The starting design is a nanobody directed at an archaeal HTH iclR-type domain-containing protein. Every structure and binding effect described here comes from a model's predictions, and none is an experimental result.

Target: MVNLFLDFLGDNPTTRLLEFLITGREFDYSLTDMAKNAGIGWSTIHRILPRLIKQKIVVETREIGRAKLFKLNQKNEEVKKLIELYDGLLAKQLEQIKEKNLLVAAK

Starting nanobody: QVQLQESGGGLVQAGGSLRLSCAASGNTFGLFLMGWYRQAPGKEREFVAAILTSGSTFYADSVKGRFTISRDNAKNTVYLQMNSLKPEDTAVYYCASFRLNYWGQGTQVTVSS

Backbone model:
Amino acid sequence: MVNLFLDFLGDNPTTRLLEFLITGREFDYSLTDMAKNAGIGWSTIHRILPRLIKQKIVVETREIGRAKLFKLNQKNEEVKKLIELYDGLLAKQLEQIKEKNLLVAAK
Amino acid sequence: QVQLQESGGGLVQAGGSLRLSCAASGNTFGLFLMGWYRQAPGKEREFVAAILTSGSTFYADSVKGRFTISRDNAKNTVYLQMNSLKPEDTAVYYCASFRLNYWGQGTQVTVSS
Repeated sequence: MVNLFLDFLGDNPTTRLLEFLITGREFDYSLTDMAKNAGIGWSTIHRILPRLIKQKIVVETREIGRAKLFKLNQKNEEVKKLIELYDGLLAKQLEQIKEKNLLVAAK
Repeated sequence: QVQLQESGGGLVQAGGSLRLSCAASGNTFGLFLMGWYRQAPGKEREFVAAILTSGSTFYADSVKGRFTISRDNAKNTVYLQMNSLKPEDTAVYYCASFRLNYWGQGTQVTVSS
């Protein structure tokens, strides 16, 4: 399945992290969860996350033990527009699913 | 990995209703965007409906207003309520994890006129 969000904005660590957080916007995540699921390195998440927090795109929600958890800030107006863009591109991407003969079903 | 178990298919008269279920487990990211394809004999597989964990839904134009997708995040189960069924809806319906490009075995839906 084509990833229209990454195609539109470019495929880099920041857009990978944003795509993950937007897709899973109902949950908060540790740094480890974000790095693993977005497919970005540990040093990379430490470089990009502080800027997203400063811009109020991502917020810290809670601490569990020593782990801080973070979530997409859906109250931010720019984030709301980014979600609208993502959902529109996703709808378009889903309508393109007609040739699934190349996909392997894992059982 | 993700495990998907479909149920609810069957034979129904045109105008009738069926409810499909898909119980899912496994990779958390793989469960974020779930839904259904369908494939009729001799035709390409086509998208039917999808739902995000947030509850946001997406539908193919051919099913809008007749089908409703929903999910129970606590059970990781996705439902497709199919109303006002037409013979054209006859197909094998596959539960899918769209992020992993993975789908189940499918369940047959047959709509007789």

Residues are numbered sequentially along each chain, without an antibody numbering scheme. The nanobody spans two patches of the target. On one, its CDR1 residues Phe29 and Phe32 lie against target Phe20, CDR2 meets the target loop around Phe27, and Arg99 of CDR3 forms a salt bridge with target Glu19. On the other, binder Leu33, Tyr37, Phe47, Ala50, Leu52, Phe58 and Phe98 line a target helix bearing Leu90, Leu94 and Ile97. Each candidate is built from and compared with the incumbent, the best design so far.

## Candidate 1

Binder Tyr59, in CDR2, only grazes target Glu95. What happens on changing tyrosine 59 to histidine?

The candidate comes out far behind in the prediction, with no reliable pose. So faint a contact does not explain the loss, though the tyrosine may support the nanobody's own structure.

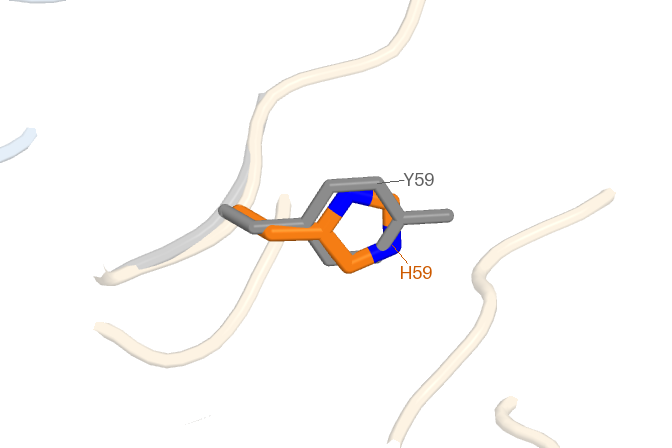
Tyrosine 59 to histidine on the earlier pose, with old side chain gray and new orange; target residues, blue in these close-ups, are too distant to appear. Each close-up shows one of several predicted models, with close polar atoms joined by dashes; the discussion ignores those that don't recur across predictions.

## Candidate 2

Binder Phe29 rests on target Phe20, while binder Tyr59 brushes target Glu95. How does phenylalanine 29 to leucine fare together with tyrosine 59 to threonine?

Predicted affinity is much lower, and the model cannot place the binder with confidence. Losing the contact between two aromatic rings may matter, but the two substitutions cannot be separated here.

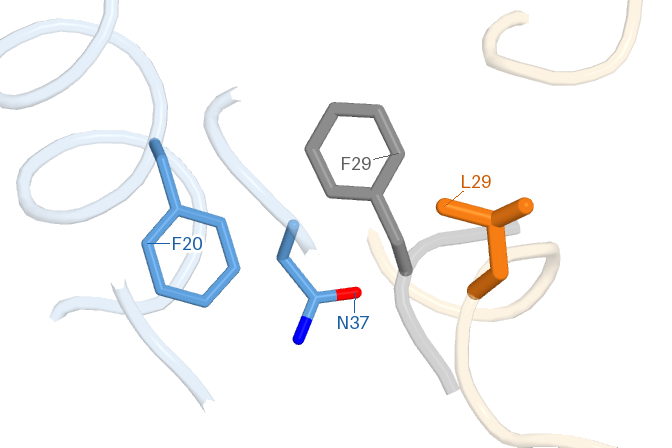
Phenylalanine 29 to leucine, overlaid on the earlier pose beside target Phe20 and Asn37.

## Candidate 3

Binder Phe58, in CDR2, covers target Asp87, Leu90, Ala91 and Leu94. What is the effect of phenylalanine 58 to leucine?

It is predicted to be very harmful, and no dependable pose emerges. Leucine is still hydrophobic, but probably cannot cover two turns of helix as a broad, flat ring does.

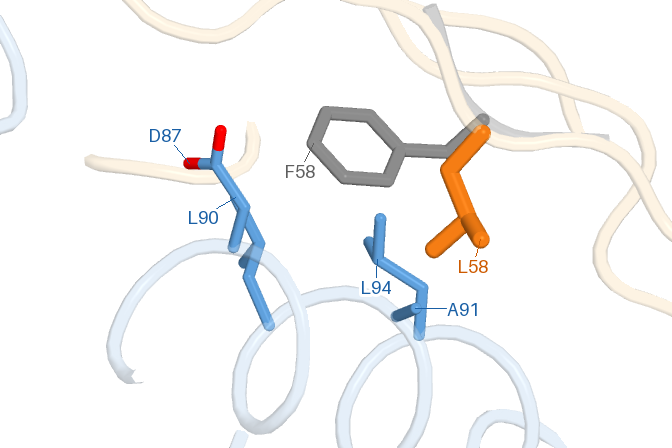
Phenylalanine 58 to leucine on the earlier pose, with target Asp87, Leu90, Ala91 and Leu94.

## Candidate 4

Binder Arg99 pairs with target Glu19. Where does arginine 99 to tyrosine leave the design?

It falls far behind in the prediction, and its placement becomes uncertain. A neutral tyrosine cannot form the salt bridge, which suggests that this charge pair helps anchor CDR3.

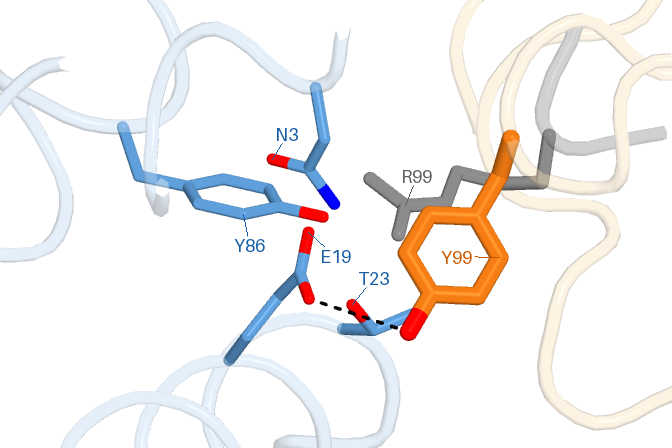
Arginine 99 to tyrosine near target Asn3, Glu19, Thr23 and Tyr86.

## Candidate 5

Binder Phe32 touches target Phe20, Thr23, Gly24, Phe27 and Tyr29, and binder Asn101 skims target Met1, Leu103 and Val104. What follows from phenylalanine 32 to leucine plus asparagine 101 to aspartate?

The pair comes out ahead in the prediction, and both substitutions enter the new incumbent. Leu32 keeps target Thr23, Gly24 and Phe27, while Asp101 forms a salt bridge with target Lys107. Binder Tyr102 loses target Ala106, and binder Trp103 loses target Leu103. The gain could reflect the new charge pair, an easier fit for leucine, or both.

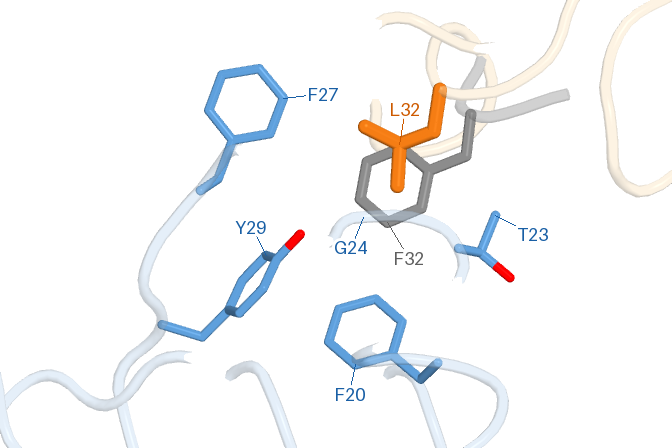
Phenylalanine 32 to leucine among target Phe20, Thr23, Gly24, Phe27 and Tyr29.

## Candidate 6

Binder Asp101 now lies against target Lys107 in a salt bridge. What does aspartate 101 to leucine do?

Predicted affinity is far lower, with no trustworthy pose. Leucine cannot pair with lysine, and may also be ill suited to a position that otherwise holds polar side chains.

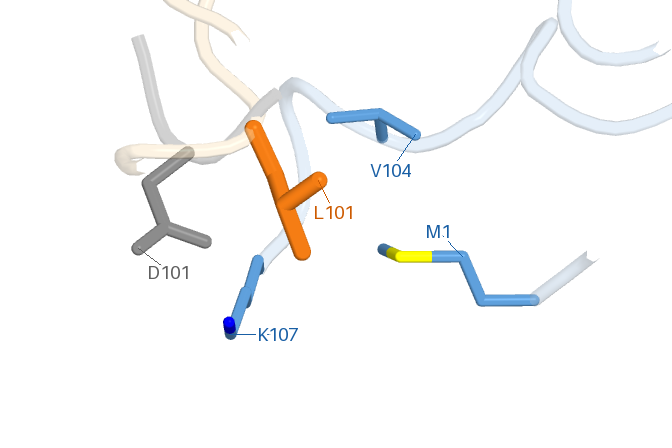
Aspartate 101 to leucine on the earlier pose, near target Met1, Val104 and Lys107.

## Candidate 7

Binder Leu32 sits against target Thr23, Gly24 and Phe27. How does the design respond to leucine 32 to glutamine?

The substitution is predicted to be very harmful. Gln32 retains only target Thr23. Glutamine is similar in size but polar, so this spot beside an aromatic ring probably prefers a hydrophobic partner.

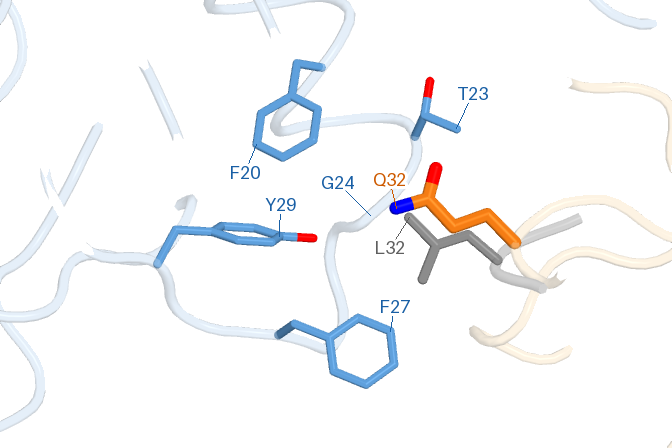
Leucine 32 to glutamine, with target Thr23, Gly24, Phe27 and their neighbors.

## Candidate 8

Next to Leu32 and its contacts with target Thr23, Gly24 and Phe27, binder Leu33 meets target Leu90. What comes of leucine 32 to phenylalanine with leucine 33 to glutamate?

This candidate lands far behind in the prediction. The pose shifts, leaving Phe32 barely in reach of target Thr23. Glu33 touches target Thr23 and Leu90 and hydrogen-bonds to target Tyr86. Among other rearrangements, binder Phe58 loses target Asp87 and Leu90, and binder Lys64 nears the like-charged target Lys98. A charge in a hydrophobic site is a plausible cause, although neither substitution is isolated.

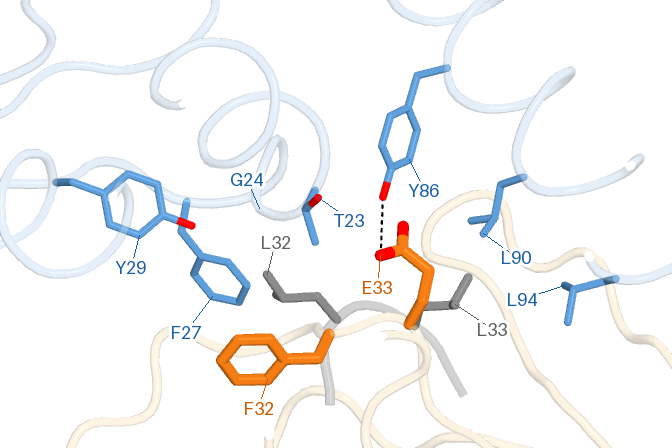
Leucine 32 to phenylalanine and leucine 33 to glutamate, near target Thr23, Phe27, Tyr86 and Leu90.

## Candidate 9

Binder Ser54, in CDR2, lightly touches target Arg25 and Glu26. What is the result of serine 54 to tyrosine?

Predicted affinity is much lower. Tyr54 reaches target Phe27, but the binder changes position. There may be too little room for a ring beside this target loop.

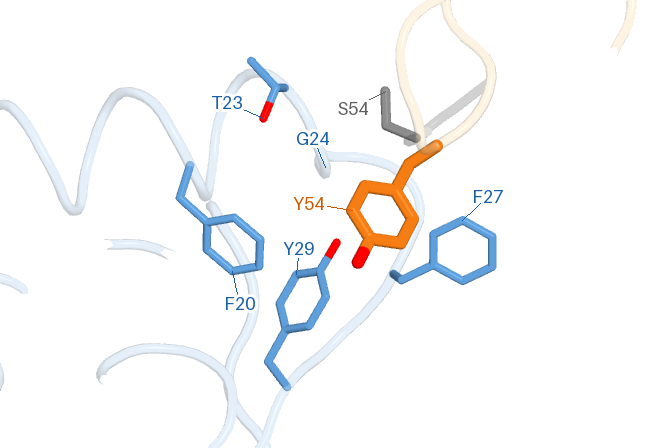
Serine 54 to tyrosine, with the old binder laid onto the new pose near target Thr23, Gly24 and Phe27.

## Candidate 10

In the incumbent, binder Phe29 contacts target Phe20 and Asn37. How does phenylalanine 29 to serine compare?

It comes out behind in the prediction. Ser29 has no lasting target contact, and the pose moves so that binder Glu44 and Arg45 meet target Lys98 and Glu99, respectively. These additions apparently do not make up for the lost aromatic packing.

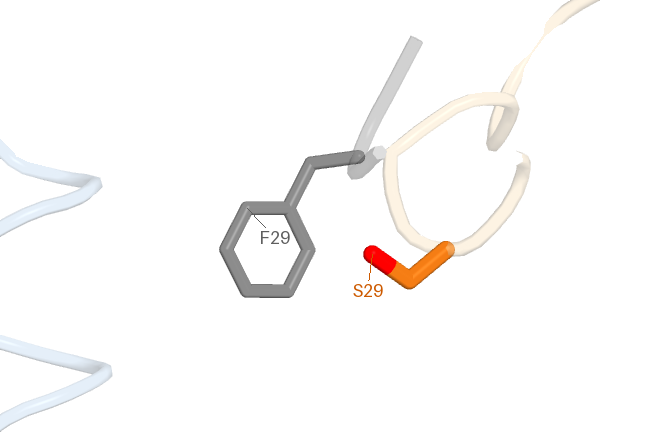
Phenylalanine 29 to serine, with the old binder laid onto the new pose and no target residue near enough to draw.

## Candidate 11

Binder Leu100, in CDR3, has no consistent contact with the target. What should we expect from leucine 100 to valine?

The substitution is predicted to be helpful and joins the incumbent. Val100 makes no consistent contact either, so the contacts offer no explanation. An effect on the shape of CDR3 is one possibility.

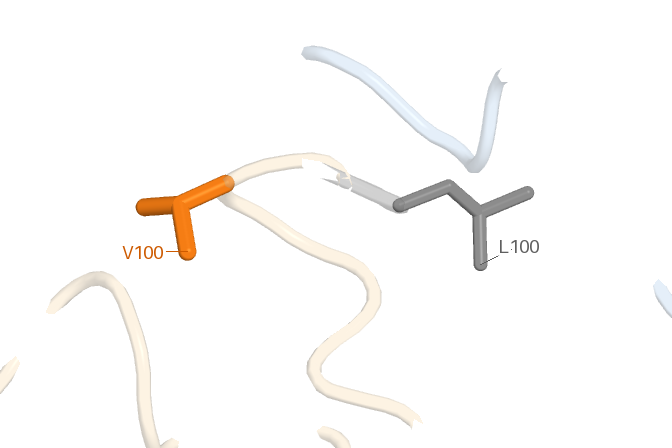
Leucine 100 to valine, with the old binder laid onto the new pose and no target residue in drawing range.

## Candidate 12

Binder Phe58 still spans target Asp87, Leu90, Ala91 and Leu94. What happens with phenylalanine 58 to tyrosine?

Predicted affinity drops sharply. Tyr58 keeps the three hydrophobic partners but loses target Asp87, the pose shifts, and binder Phe47 parts from target Glu95. The fit seems too close to accommodate even an added hydroxyl.

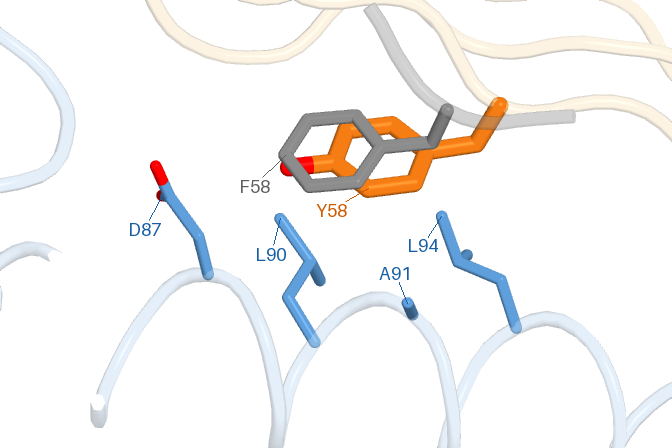
Phenylalanine 58 to tyrosine against target Asp87, Leu90, Ala91 and Leu94.

## Candidate 13

Binder Ser54 lies against target Glu26 in the present incumbent. How does serine 54 to phenylalanine fare?

It is predicted to be very harmful. Phe54 touches target Glu26 and Phe27, and binder Leu52 gains target Thr23, so lost contacts are not the explanation. Together with the tyrosine result, this suggests that a bulky ring suits the position poorly.

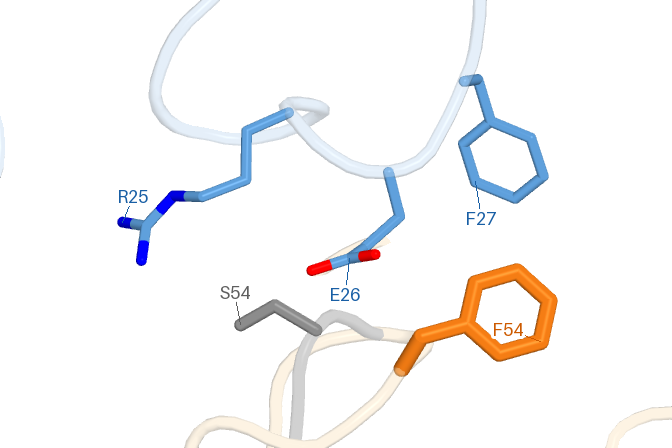
Serine 54 to phenylalanine beside target Arg25, Glu26 and Phe27.

## Candidate 14

Binder Tyr59 grazes target Glu95, and binder Asp101 now only brushes target Lys100. What is the effect of tyrosine 59 to threonine combined with aspartate 101 to glutamine?

The combination comes out behind in the prediction. In a shifted pose, Thr59 has no stable target contact, while Gln101 rests on target Met1 and Leu103. Either substitution could be responsible. The incumbent's salt bridge to target Lys107 is already absent, so its loss is not a sound explanation.

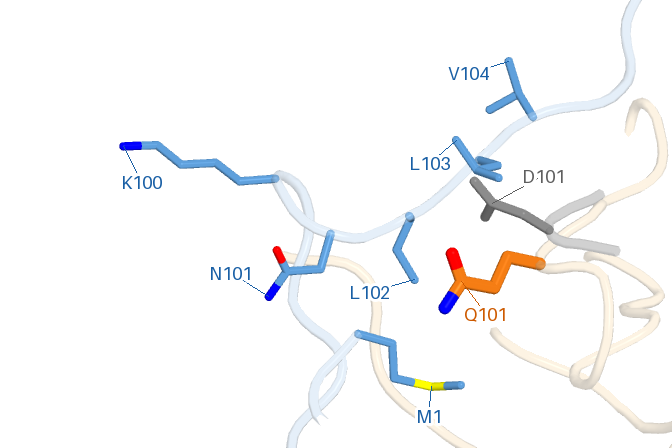
Aspartate 101 to glutamine near target Met1, Lys100 and Leu103.

## Candidate 15

Binder Phe58 lies across target Asp87, Leu90, Ala91 and Leu94. What follows from phenylalanine 58 to aspartate?

Predicted affinity is far lower, and the model finds no convincing pose. Aspartate removes the ring and would put a negative charge on a largely hydrophobic surface near target Asp87, both likely costs.

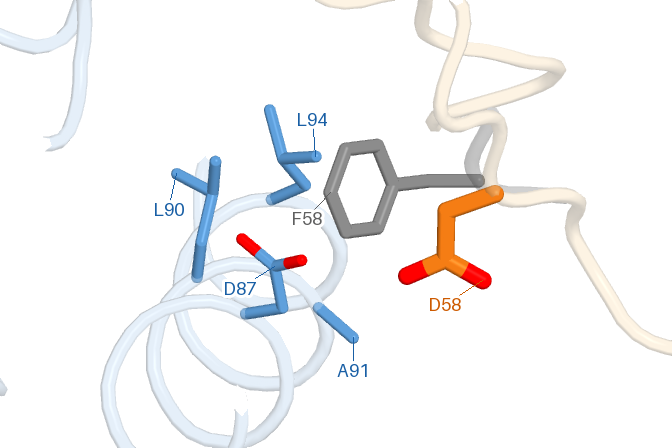
Phenylalanine 58 to aspartate on the earlier pose, with target Asp87, Leu90, Ala91 and Leu94.

## Candidate 16

Binder Phe98, in CDR3, presses on target Leu94 and Ile97. Where does phenylalanine 98 to leucine leave the design?

It comes out ahead in the prediction and becomes the incumbent. Leu98 only skims target Met1, Leu94 and Ile97, so its own contacts do not account for the gain. The smaller side chain may let its neighbors settle more comfortably.

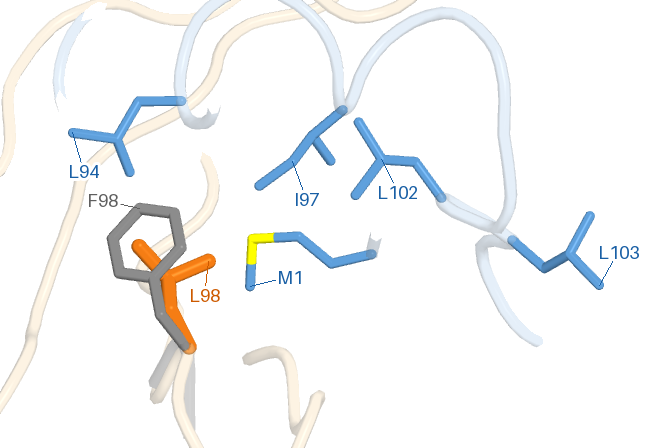
Phenylalanine 98 to leucine near target Met1, Leu94 and Ile97.

## Candidate 17

Binder Leu33 rests on target Leu90. What does leucine 33 to lysine do?

It is predicted to be very harmful, leaving the pose unresolved. Candidates with either charge at this position fare badly, which is consistent with a need for a hydrophobic side chain against target Leu90.

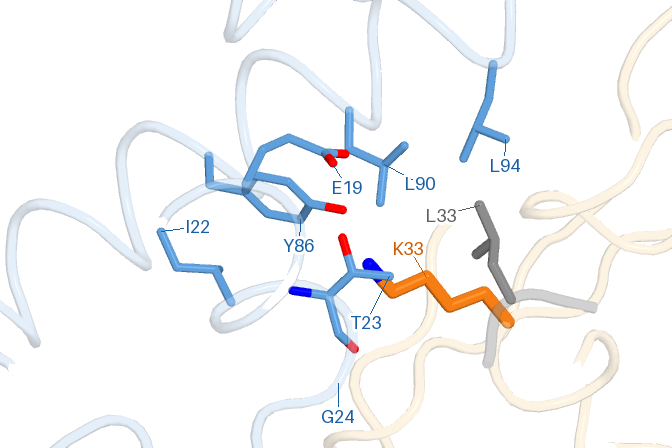
Leucine 33 to lysine on the earlier pose, near target Thr23, Tyr86, Leu90 and Leu94.

## The resulting design

The best design overall is candidate 16. It carries phenylalanine 32 to leucine, phenylalanine 98 to leucine, leucine 100 to valine and asparagine 101 to aspartate. It comes out far ahead of the start in the prediction, with a confidently modelled interface.

Final nanobody: QVQLQESGGGLVQAGGSLRLSCAASGNTFGLLLMGWYRQAPGKEREFVAAILTSGSTFYADSVKGRFTISRDNAKNTVYLQMNSLKPEDTAVYYCASLRVDYWGQGTQVTVSS

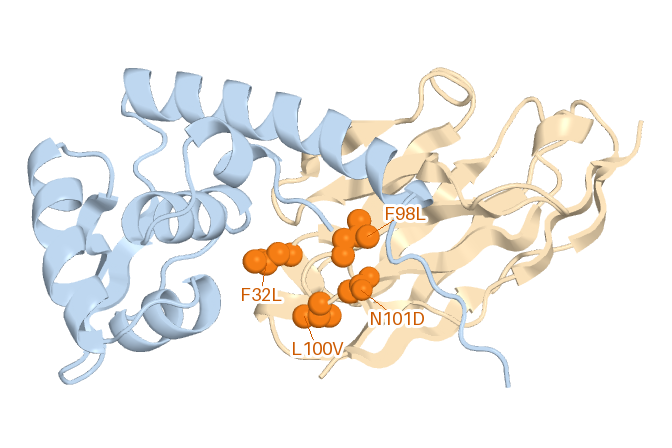
The whole final complex, with the target pale blue, the binder pale orange and side chains that differ from the start as orange spheres.

## What this target wants

The predictions favor hydrophobic coverage of the target helix bearing Leu90, Ala91, Leu94 and Ile97. Binder position 58 needs phenylalanine, which beats leucine, tyrosine and aspartate, and position 33 does best as leucine. Binder Tyr37, Phe47, Ala50, Leu52 and Trp103 complete this surface, with Tyr37 also hydrogen-bonding to the backbone of target Leu94, though none of them is varied here.

On the other patch, the predictions favor binder Phe29 against target Phe20, a hydrophobic Leu32 against target Thr23, Gly24 and Phe27, a small Ser54 beside the target loop, and a positive Arg99 opposite target Glu19. They also favor keeping binder Tyr59 and using Leu98, Val100 and Asp101 in CDR3, although none has a firm target contact in the final model and Asp101's contribution is never isolated from the change at 32.

In the binder, the predictions argue against charge at 33, glutamine at 32, aromatic bulk at 54, leucine at 101, and giving up the ring at 29 or the charge at 99.